Target, a metallopeptidase family protein from Bacillota (possibly a single domain of it): MNNFPSIDEVHDILDEIAQEIPDVFFKELNQGILLLPEHKLHFESRTRDKLYIMGEYRKSITGRQIIMYYGSFERLYKGMSKERLYEKLKDTLLHEFTHHLESLAGEVGLEVKDSKDLRKYRNRLT

Starting binder, a nanobody of 114 residues: QVQLVETGGGLVQPGGSLRLSCTASGFSFLFLTMTWYRQAPGKQRELVAVISGKGSSTNYTDSVRGRFTISRDNTKNMVYLQMNSLKPEDTAVYYCNVGGSDSWGQGTQVTVSS

Predicted structure:
Amino acid sequence: MNNFPSIDEVHDILDEIAQEIPDVFFKELNQGILLLPEHKLHFESRTRDKLYIMGEYRKSITGRQIIMYYGSFERLYKGMSKERLYEKLKDTLLHEFTHHLESLAGEVGLEVKDSKDLRKYRNRLT
Amino acid sequence: QVQLVETGGGLVQPGGSLRLSCTASGFSFLFLTMTWYRQAPGKQRELVAVISGKGSSTNYTDSVRGRFTISRDNTKNMVYLQMNSLKPEDTAVYYCNVGGSDSWGQGTQVTVSS
Repeated sequence: MNNFPSIDEVHDILDEIAQEIPDVFFKELNQGILLLPEHKLHFESRTRDKLYIMGEYRKSITGRQIIMYYGSFERLYKGMSKERLYEKLKDTLLHEFTHHLESLAGEVGLEVKDSKDLRKYRNRLT
Repeated sequence: QVQLVETGGGLVQPGGSLRLSCTASGFSFLFLTMTWYRQAPGKQRELVAVISGKGSSTNYTDSVRGRFTISRDNTKNMVYLQMNSLKPEDTAVYYCNVGGSDSWGQGTQVTVSS
């Protein structure tokens, strides 16, 4: 019975997704994409109505990183087909890349045009 | 935890070439920026080359530009430093590093001497 892919299988799926993302999106993402085995609950999560955090974008003095929570995907999407899970992982990863690009735009004074062009590109990948 | 193993160092004559390899392991990490550093005796560790997570962007310290080439193979989690036209000034222990982490391998010695 295959209820959900292993963390190694999800790692391979994320690798496949990220290979399709243009290199420019990885600018200054020095700490890469981290796949954590744990789940994470939103601060406002309730016992009967759990609200999972699927991914995060982190900026610190040591750099920039995208985090994906394997445990959250496992709990929320248990029983989902691999094809459907691929789309959910992609949606979350692209969402975190949007935070990354917005953070870069805020720090280096990127033009509004550049930000809109990146959003158009992101939408084309979906 | 990222684990780093550097190989490929050795003794070589001036003008010679070496290819350094770095294996990075850490099943939880994808597309980290990778960096080569070097440290000569009595000196601080200095940056040599940087490669972006997907390998499309590279940068080099001025003293090695045009002679050294950083590259990576993400399917094997390996990073390479091709060192050509080696000079005695390149003598150092070479280290690879991931994402600015505090984790360091033992490094690999490069000695350029006649």

Residues are numbered sequentially along each chain, with no antibody numbering scheme. Every structure and binding outcome here is a computer prediction, not a measurement.

The site on the target combines a helical face (H11, L14, D15, A18, Q19, D23, F26), a loop containing N30 and Q31, and a strand running from I33 to L36. At the start, the binder's CDR1 lies across all three, with backbone hydrogen bonds to the target's N30, I33 and L35. CDR2 reaches the target's D23, and CDR3 meets the loop. Each candidate is compared with the parent sequence, meaning the best design so far.

Might the T33N variant be expected to bind the target more poorly? Yes, far poorer binding is expected. In the parent sequence, the binder's T33 rests against the target's N30 and shares a backbone hydrogen bond with it. With asparagine, the model cannot place the binder reliably. Asparagine could in principle make the same backbone bond, so the side chain probably matters too. The mutation is dropped.

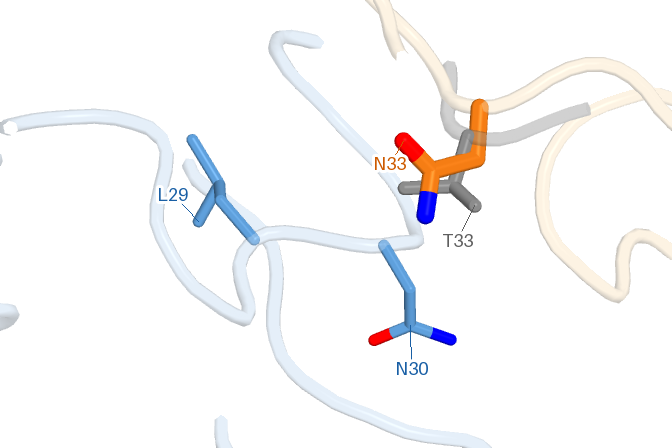
T33N beside the target's L29 and N30, with the old side chain in gray, the new one in orange and target residues in blue. In every panel, a dashed line is a polar contact in that particular model; only those that persist from model to model count as bonds in the text.

After F27Y/S28A/L30I, does predicted binding go down? Yes, it does, and no dependable pose emerges. In the parent sequence, the binder's F27 hydrogen-bonds through its backbone to the target's H11, S28 pairs with the target's L35, and L30 nestles among the target's H11, L14, D15 and I33. Alanine removes a hydroxyl and isoleucine branches closer to the backbone than leucine, but no single mutation can be blamed. None is kept.

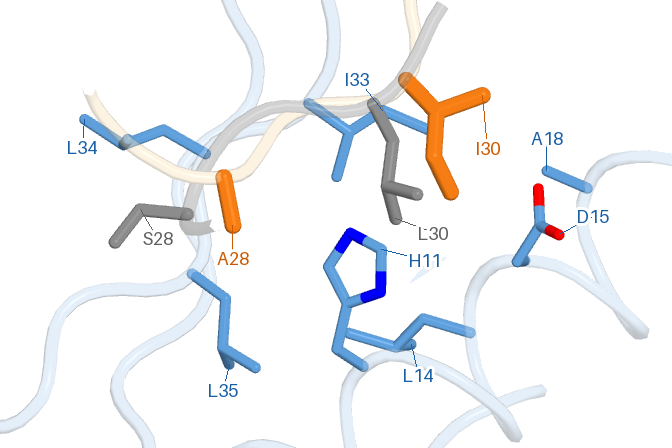
L30I and S28A with the target's H11, L14, D15, A18 and strand residues I33 to L35.

How would you characterise the impact of L30I/L32I/G99N on the bound state? It is predicted to be destabilised. The binder's L32 normally lies against the target's Q31, and G99 makes a backbone hydrogen bond to the target's N30. The candidate's placement is too uncertain to show what becomes of these contacts or those of L30. L30I recurs, though again in company, so it is only a suspect. The parent sequence stays.

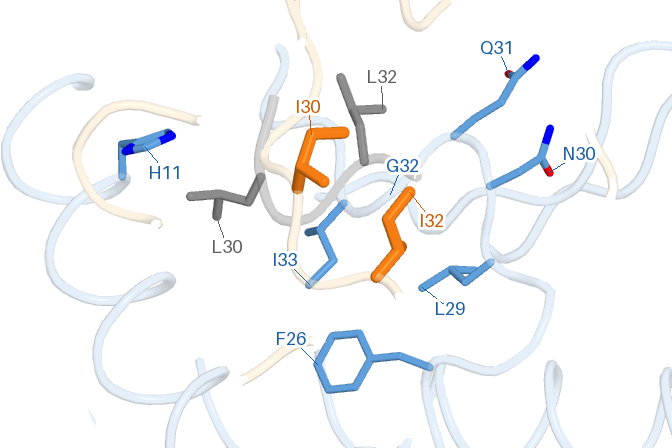
L30I and L32I with the target's H11, F26 and residues L29 to I33.

Is L30I/T33D/G53P predicted to be a better, worse or equivalent binder? A much worse one, without a trustworthy pose. Two mutations alter residues that pair with the target's backbone, at I33 and N30. The binder's G53 has no steady target contact, but proline there could distort CDR2 next to K54. The three effects cannot be separated, and the candidate is set aside.

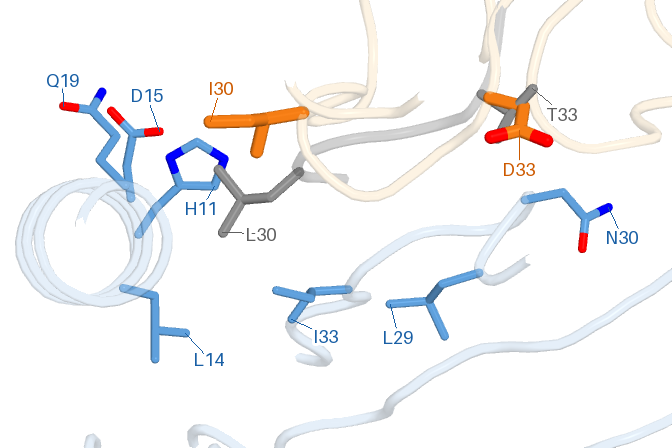
L30I and T33D laid onto the parent sequence's pose, near the target's H11, L14, D15, Q19, L29, N30 and I33.

Would you rate F31Y/T33D/S101R as positive, negative or null for affinity? Positive, by prediction. The binder's F31 sat against the target's D15, A18, Q19 and F26. Tyrosine keeps the ring on A18 and F26 and adds a hydrogen bond to D15, which suits a greasy patch with an acidic edge. D33 holds the target's N30 as threonine did, while R101 only grazes the target's Q31. The binder's G99 gains a backbone bond to Q31, and its K54 loses hold of the target's Q19. Credit cannot be divided here, and all three mutations enter the parent sequence.

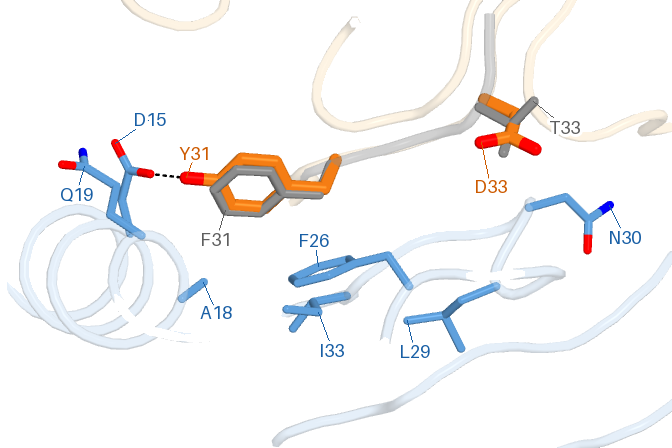
F31Y and T33D with the target's D15, A18, Q19, F26, L29, N30 and I33.

Should S28Y/L32I/K54Y be expected to bind more poorly? No, binding should be similar. The binder's Y28 keeps the backbone pairing with the target's L35, extends over its I7 and H11, and hydrogen-bonds to its D8. I32 touches the target's Q31 as leucine did. Y54 still lies on the target's D23 and F26, but gives up lysine's salt bridge to D23 and its bonds to the backbone of A18 and I21. Gains and losses may cancel, and the parent sequence is unchanged.

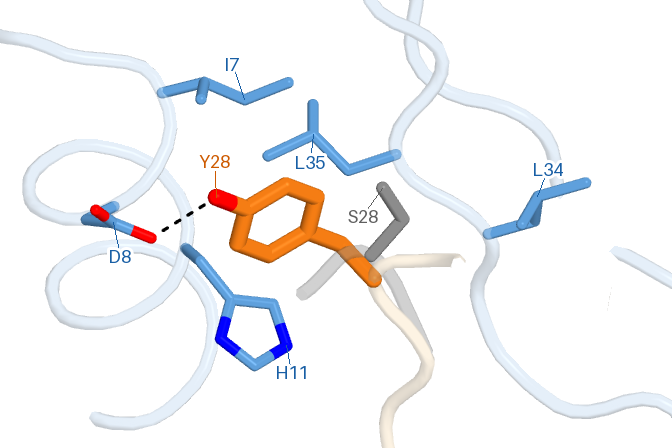
S28Y with the target's I7, D8, H11, L34 and L35.

With S28T/Y31N/D33T, does predicted binding fall? Yes, sharply, and the model finds no convincing pose. Asparagine at binder position 31 lacks the ring that covered the target's A18 and F26, a plausible cost. The other two mutations put branched threonines at positions that pair with the target's L35 and N30, so the cause remains open. None is carried forward.

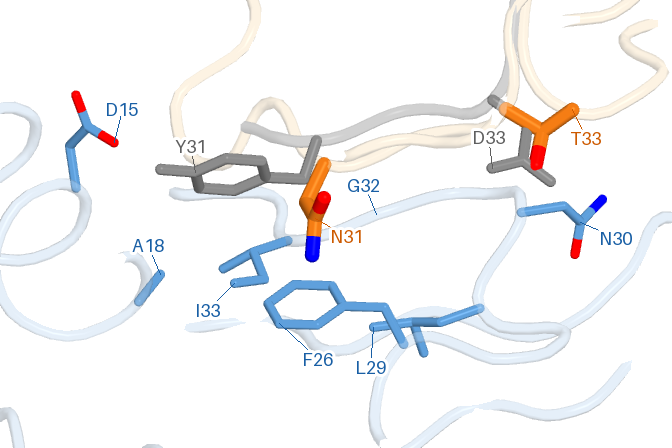
Y31N and D33T laid onto the parent sequence's pose, near the target's D15, A18, F26, L29, N30, G32 and I33.

What does L32P/S56D/R101T do to the bound state? It is predicted to stabilise it. Proline takes over leucine's contact with the target's Q31 and may stiffen CDR1 in a useful shape. In keeping with that, the binder's L30 and Y31 gain packing against the target's I33 and D15, respectively. T101, like arginine before it, only brushes Q31. The binder's D56 brings a negative charge close to the target's D23, which would ordinarily repel, so the gain may come despite it. All three join the parent sequence.

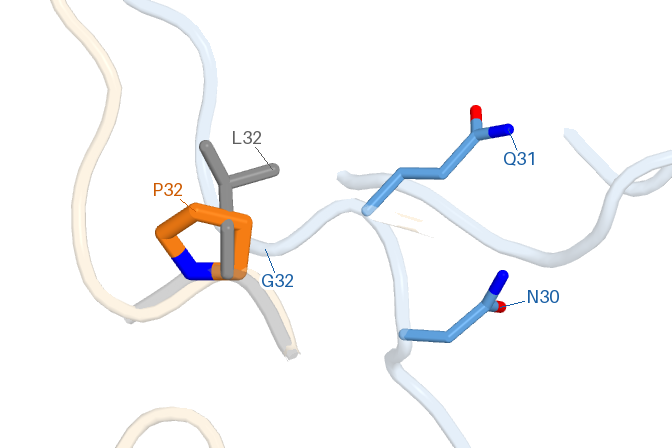
L32P beside the target's N30, Q31 and G32.

Does D33T make a better, worse or equivalent binder? A worse one, according to the model. Threonine retains both the backbone bond and the packing with the target's N30, although the binder's Y31 loses its packing on the target's D15. This lone reversion shows that the predictions prefer aspartate here, for reasons the local contacts do not reveal. D33 stays.

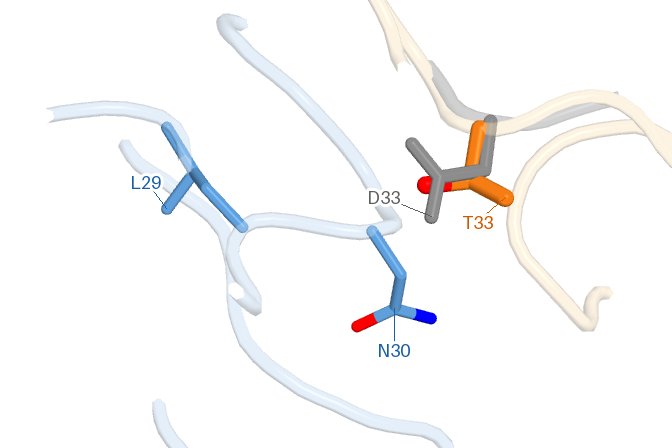
D33T beside the target's L29 and N30.

Is D33N positive, negative or null for affinity? Negative, most likely. Asparagine is nearly the same shape as aspartate and makes the same contacts with the target's N30. Since both neutral replacements fall short, the negative charge may be what counts, though no salt bridge is seen. Aspartate is retained.

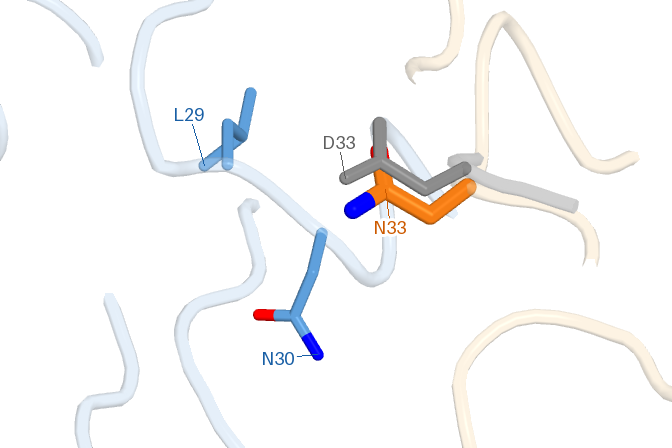
D33N beside the target's L29 and N30.

Might T101R be expected to weaken binding? No, this candidate should bind better. Threonine hardly reaches the target's Q31. Arginine lies along Q31, hydrogen-bonds to its backbone and makes another hydrogen bond to the target's Q65. A long side chain with several donors seems well suited to spanning these polar groups. Arginine made only glancing contact in an earlier parent sequence, so its reach appears to depend on the rest of the binder. T101R is adopted.

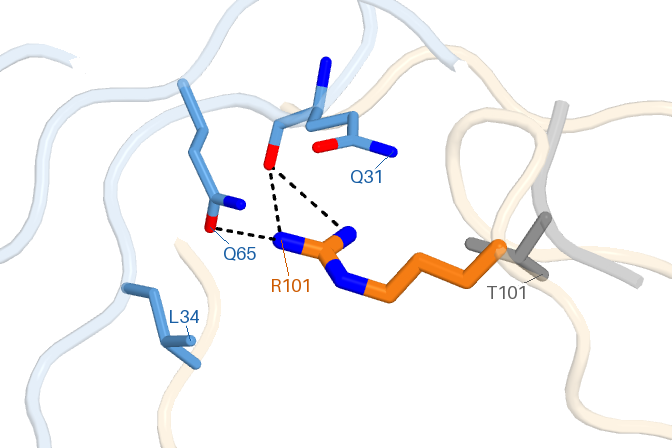
T101R with the target's Q31, L34 and Q65.

Does predicted binding drop after S28M/Y31F/K54N? Yes, by a wide margin. The binder's M28 keeps the backbone pairing with the target's L35 and reaches its D8, but loses serine's hydrogen bond to the target's H11. F31 stays on the target's A18 and F26 while letting go of D15. N54 trades the salt bridge with the target's D23 for a hydrogen bond and no longer touches F26. Any of these losses could contribute, and the candidate is discarded.

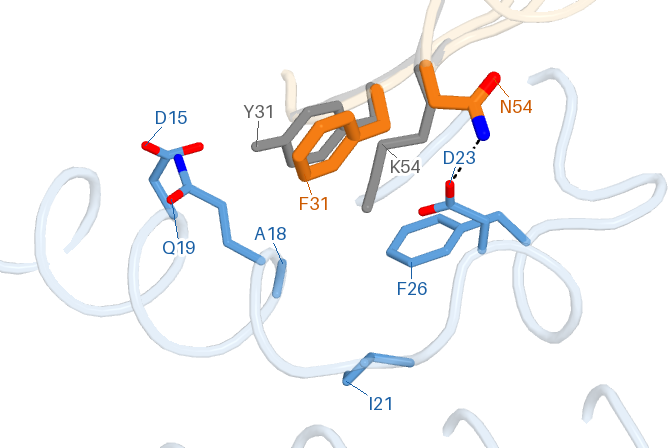
Y31F and K54N with the target's D15, A18, Q19, I21, D23 and F26.

How does K54Y affect the bound state? It is predicted to be destabilised. Tyrosine covers the target's D23 and F26 as lysine did, but cannot form the salt bridge, and the binder's Y31 also loses packing on the target's D15. Lysine's charge is probably valuable here, perhaps more so now that the binder's D56 sits close to D23. K54 stays.

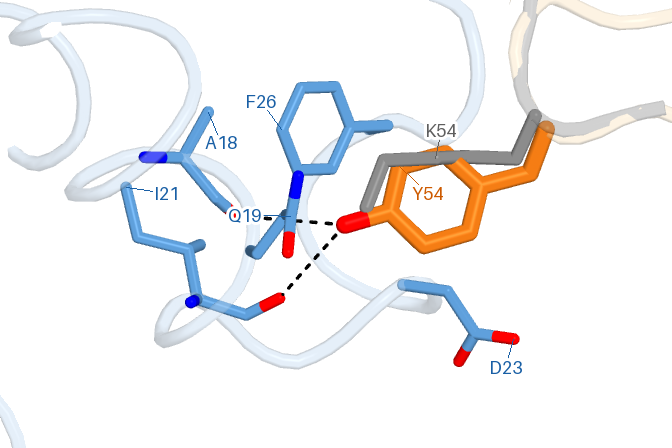
K54Y with the target's A18, Q19, I21, D23 and F26.

Should S28T/D56S/R101T be judged a better, worse or equivalent binder? Worse, by prediction. The binder's T28 bonds to the backbone of the target's L35 but loses serine's contacts with the target's H11. S56 removes the like charge beside the target's D23, while T101 gives up the bonds to its Q31 and Q65. The binder's F27 and L30 also lose packing on the target strand. Undoing the favourable T101R may explain much of the decline, so little can be concluded about the other two. None is kept.

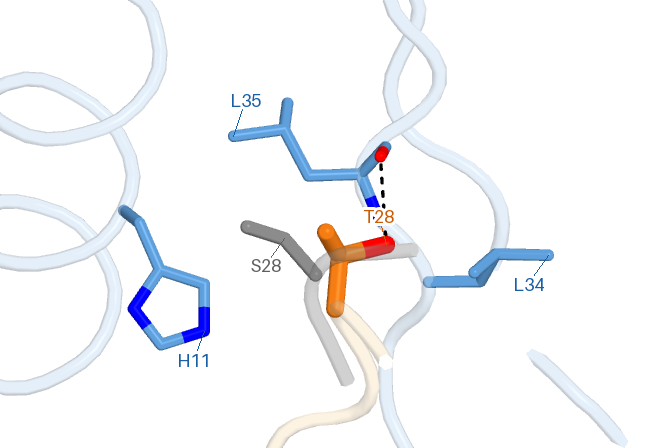
S28T with the target's H11, L34 and L35.

How would you rate L30Y for affinity? Strongly negative, in the model. Tyrosine retains leucine's contacts with the target's H11, L14, D15 and I33 and adds hydrogen bonds to H11, while the binder's Y31 loses its packing on D15. The larger, more polar side chain may fit poorly between helix and strand, a cost that extra hydrogen bonds would not necessarily repay. Leucine remains.

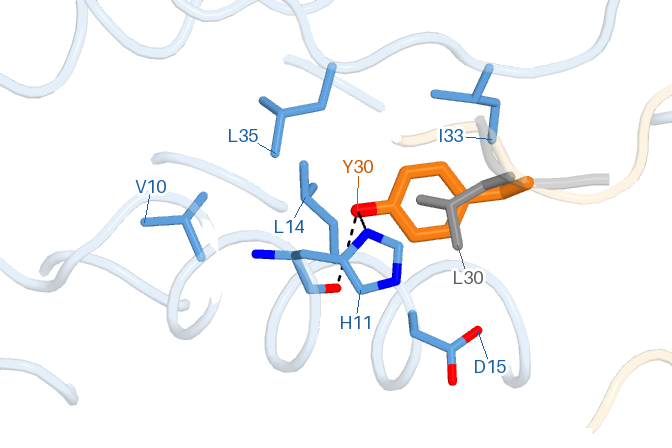
L30Y among the target's V10, H11, L14, D15, I33 and L35.

Is F29K expected to bind more poorly? Yes, much more poorly. The binder's F29 lies on the target's L34, and with lysine there is no reliable pose to inspect. Swapping an aromatic ring for a flexible, charged chain probably forfeits that hydrophobic contact and may unsettle CDR1 itself. The mutation is dropped.

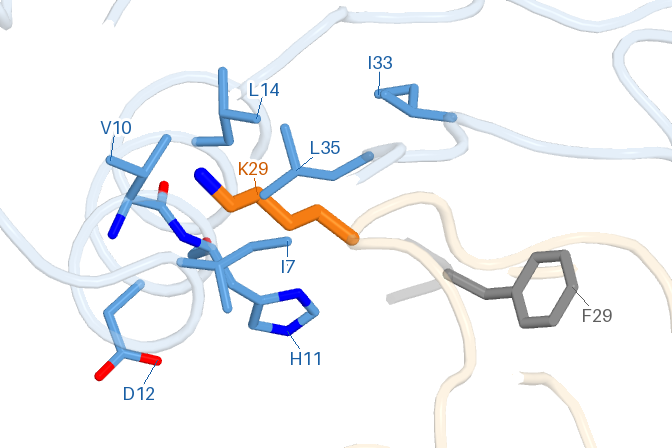
F29K laid onto the parent sequence's pose, near the target's I7, V10, H11, D12, L14, I33 and L35.

After Y31L/P32F/G100S, does predicted binding decline? Yes, steeply, and the binder's position becomes uncertain. Leucine cannot make tyrosine's hydrogen bond to the target's D15, and phenylalanine replaces the compact proline beside the target's Q31. Serine adds a side chain where the binder's G100 skimmed the target's Q31 and T62. Their separate costs are unknown, and the parent sequence stands.

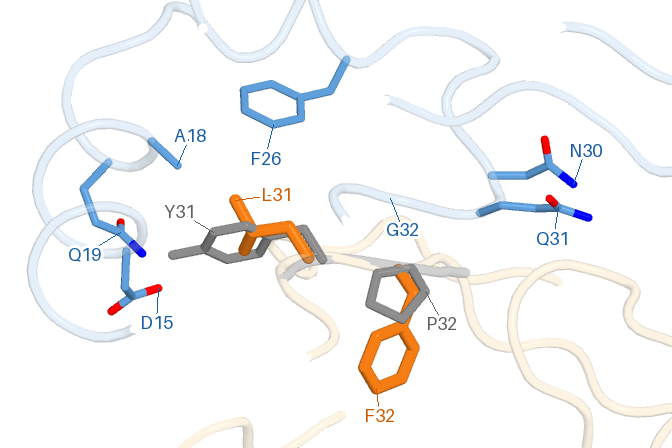
Y31L and P32F with the target's D15, A18, Q19, F26, N30, Q31 and G32.

What is the impact of F29L/P32S/G100I on the bound state? It is predicted to be greatly destabilised. The binder's L29 still touches the target's L34, and both S32 and I100 touch the target's Q31. However, the binder's G99 loses its backbone bonds to the target's N30 and Q31, and R101 no longer packs on Q31. Isoleucine's bulk may push CDR3 out of position, although the other mutations could share the blame. The binder's N77 gains a contact with the target's H11, which evidently does not compensate. The candidate is not kept.

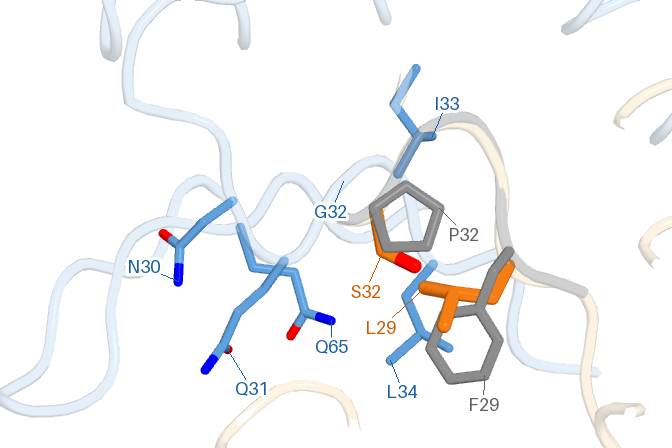
F29L and P32S with the target's residues N30 to L34 and Q65.

The best design overall carries F31Y/L32P/T33D/S56D/S101R. It is predicted to bind far better than the starting nanobody, with moderate confidence in the modelled interface.

Final sequence: QVQLVETGGGLVQPGGSLRLSCTASGFSFLYPDMTWYRQAPGKQRELVAVISGKGDSTNYTDSVRGRFTISRDNTKNMVYLQMNSLKPEDTAVYYCNVGGRDSWGQGTQVTVSS

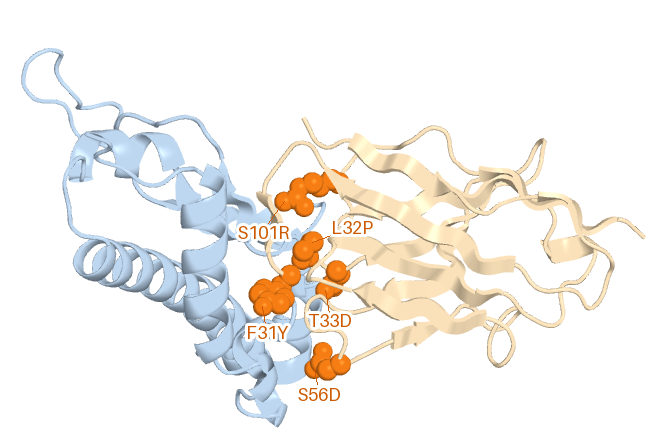
The final complex, with the target in pale blue, the binder in pale orange and the side chains that differ from the start as orange spheres.

What does this target want from a binder? The predictions favour a CDR1 whose backbone pairs with the target's L35, I33 and N30, through binder positions 28, 30 and 33. They favour phenylalanine at 29 against the target's L34, leucine at 30 between helix and strand, and aspartate at 33 over threonine or asparagine. On either side, they favour lysine at 54 for the target's D23 and arginine at 101 for its Q31 and Q65. Tyrosine at 31, covering the target's A18 and F26 while bonding to D15, and proline at 32 belong to the best design, but neither is tested alone, and nor is aspartate at 56.

The predictions argue against a charge at 29, a bulky polar ring at 30, and losing the charges at 33, 54 or 101. More tentatively, they discourage isoleucine at 30, a non-aromatic residue at 31, and replacing the glycines at 99 and 100, where CDR3 runs close to the target's loop.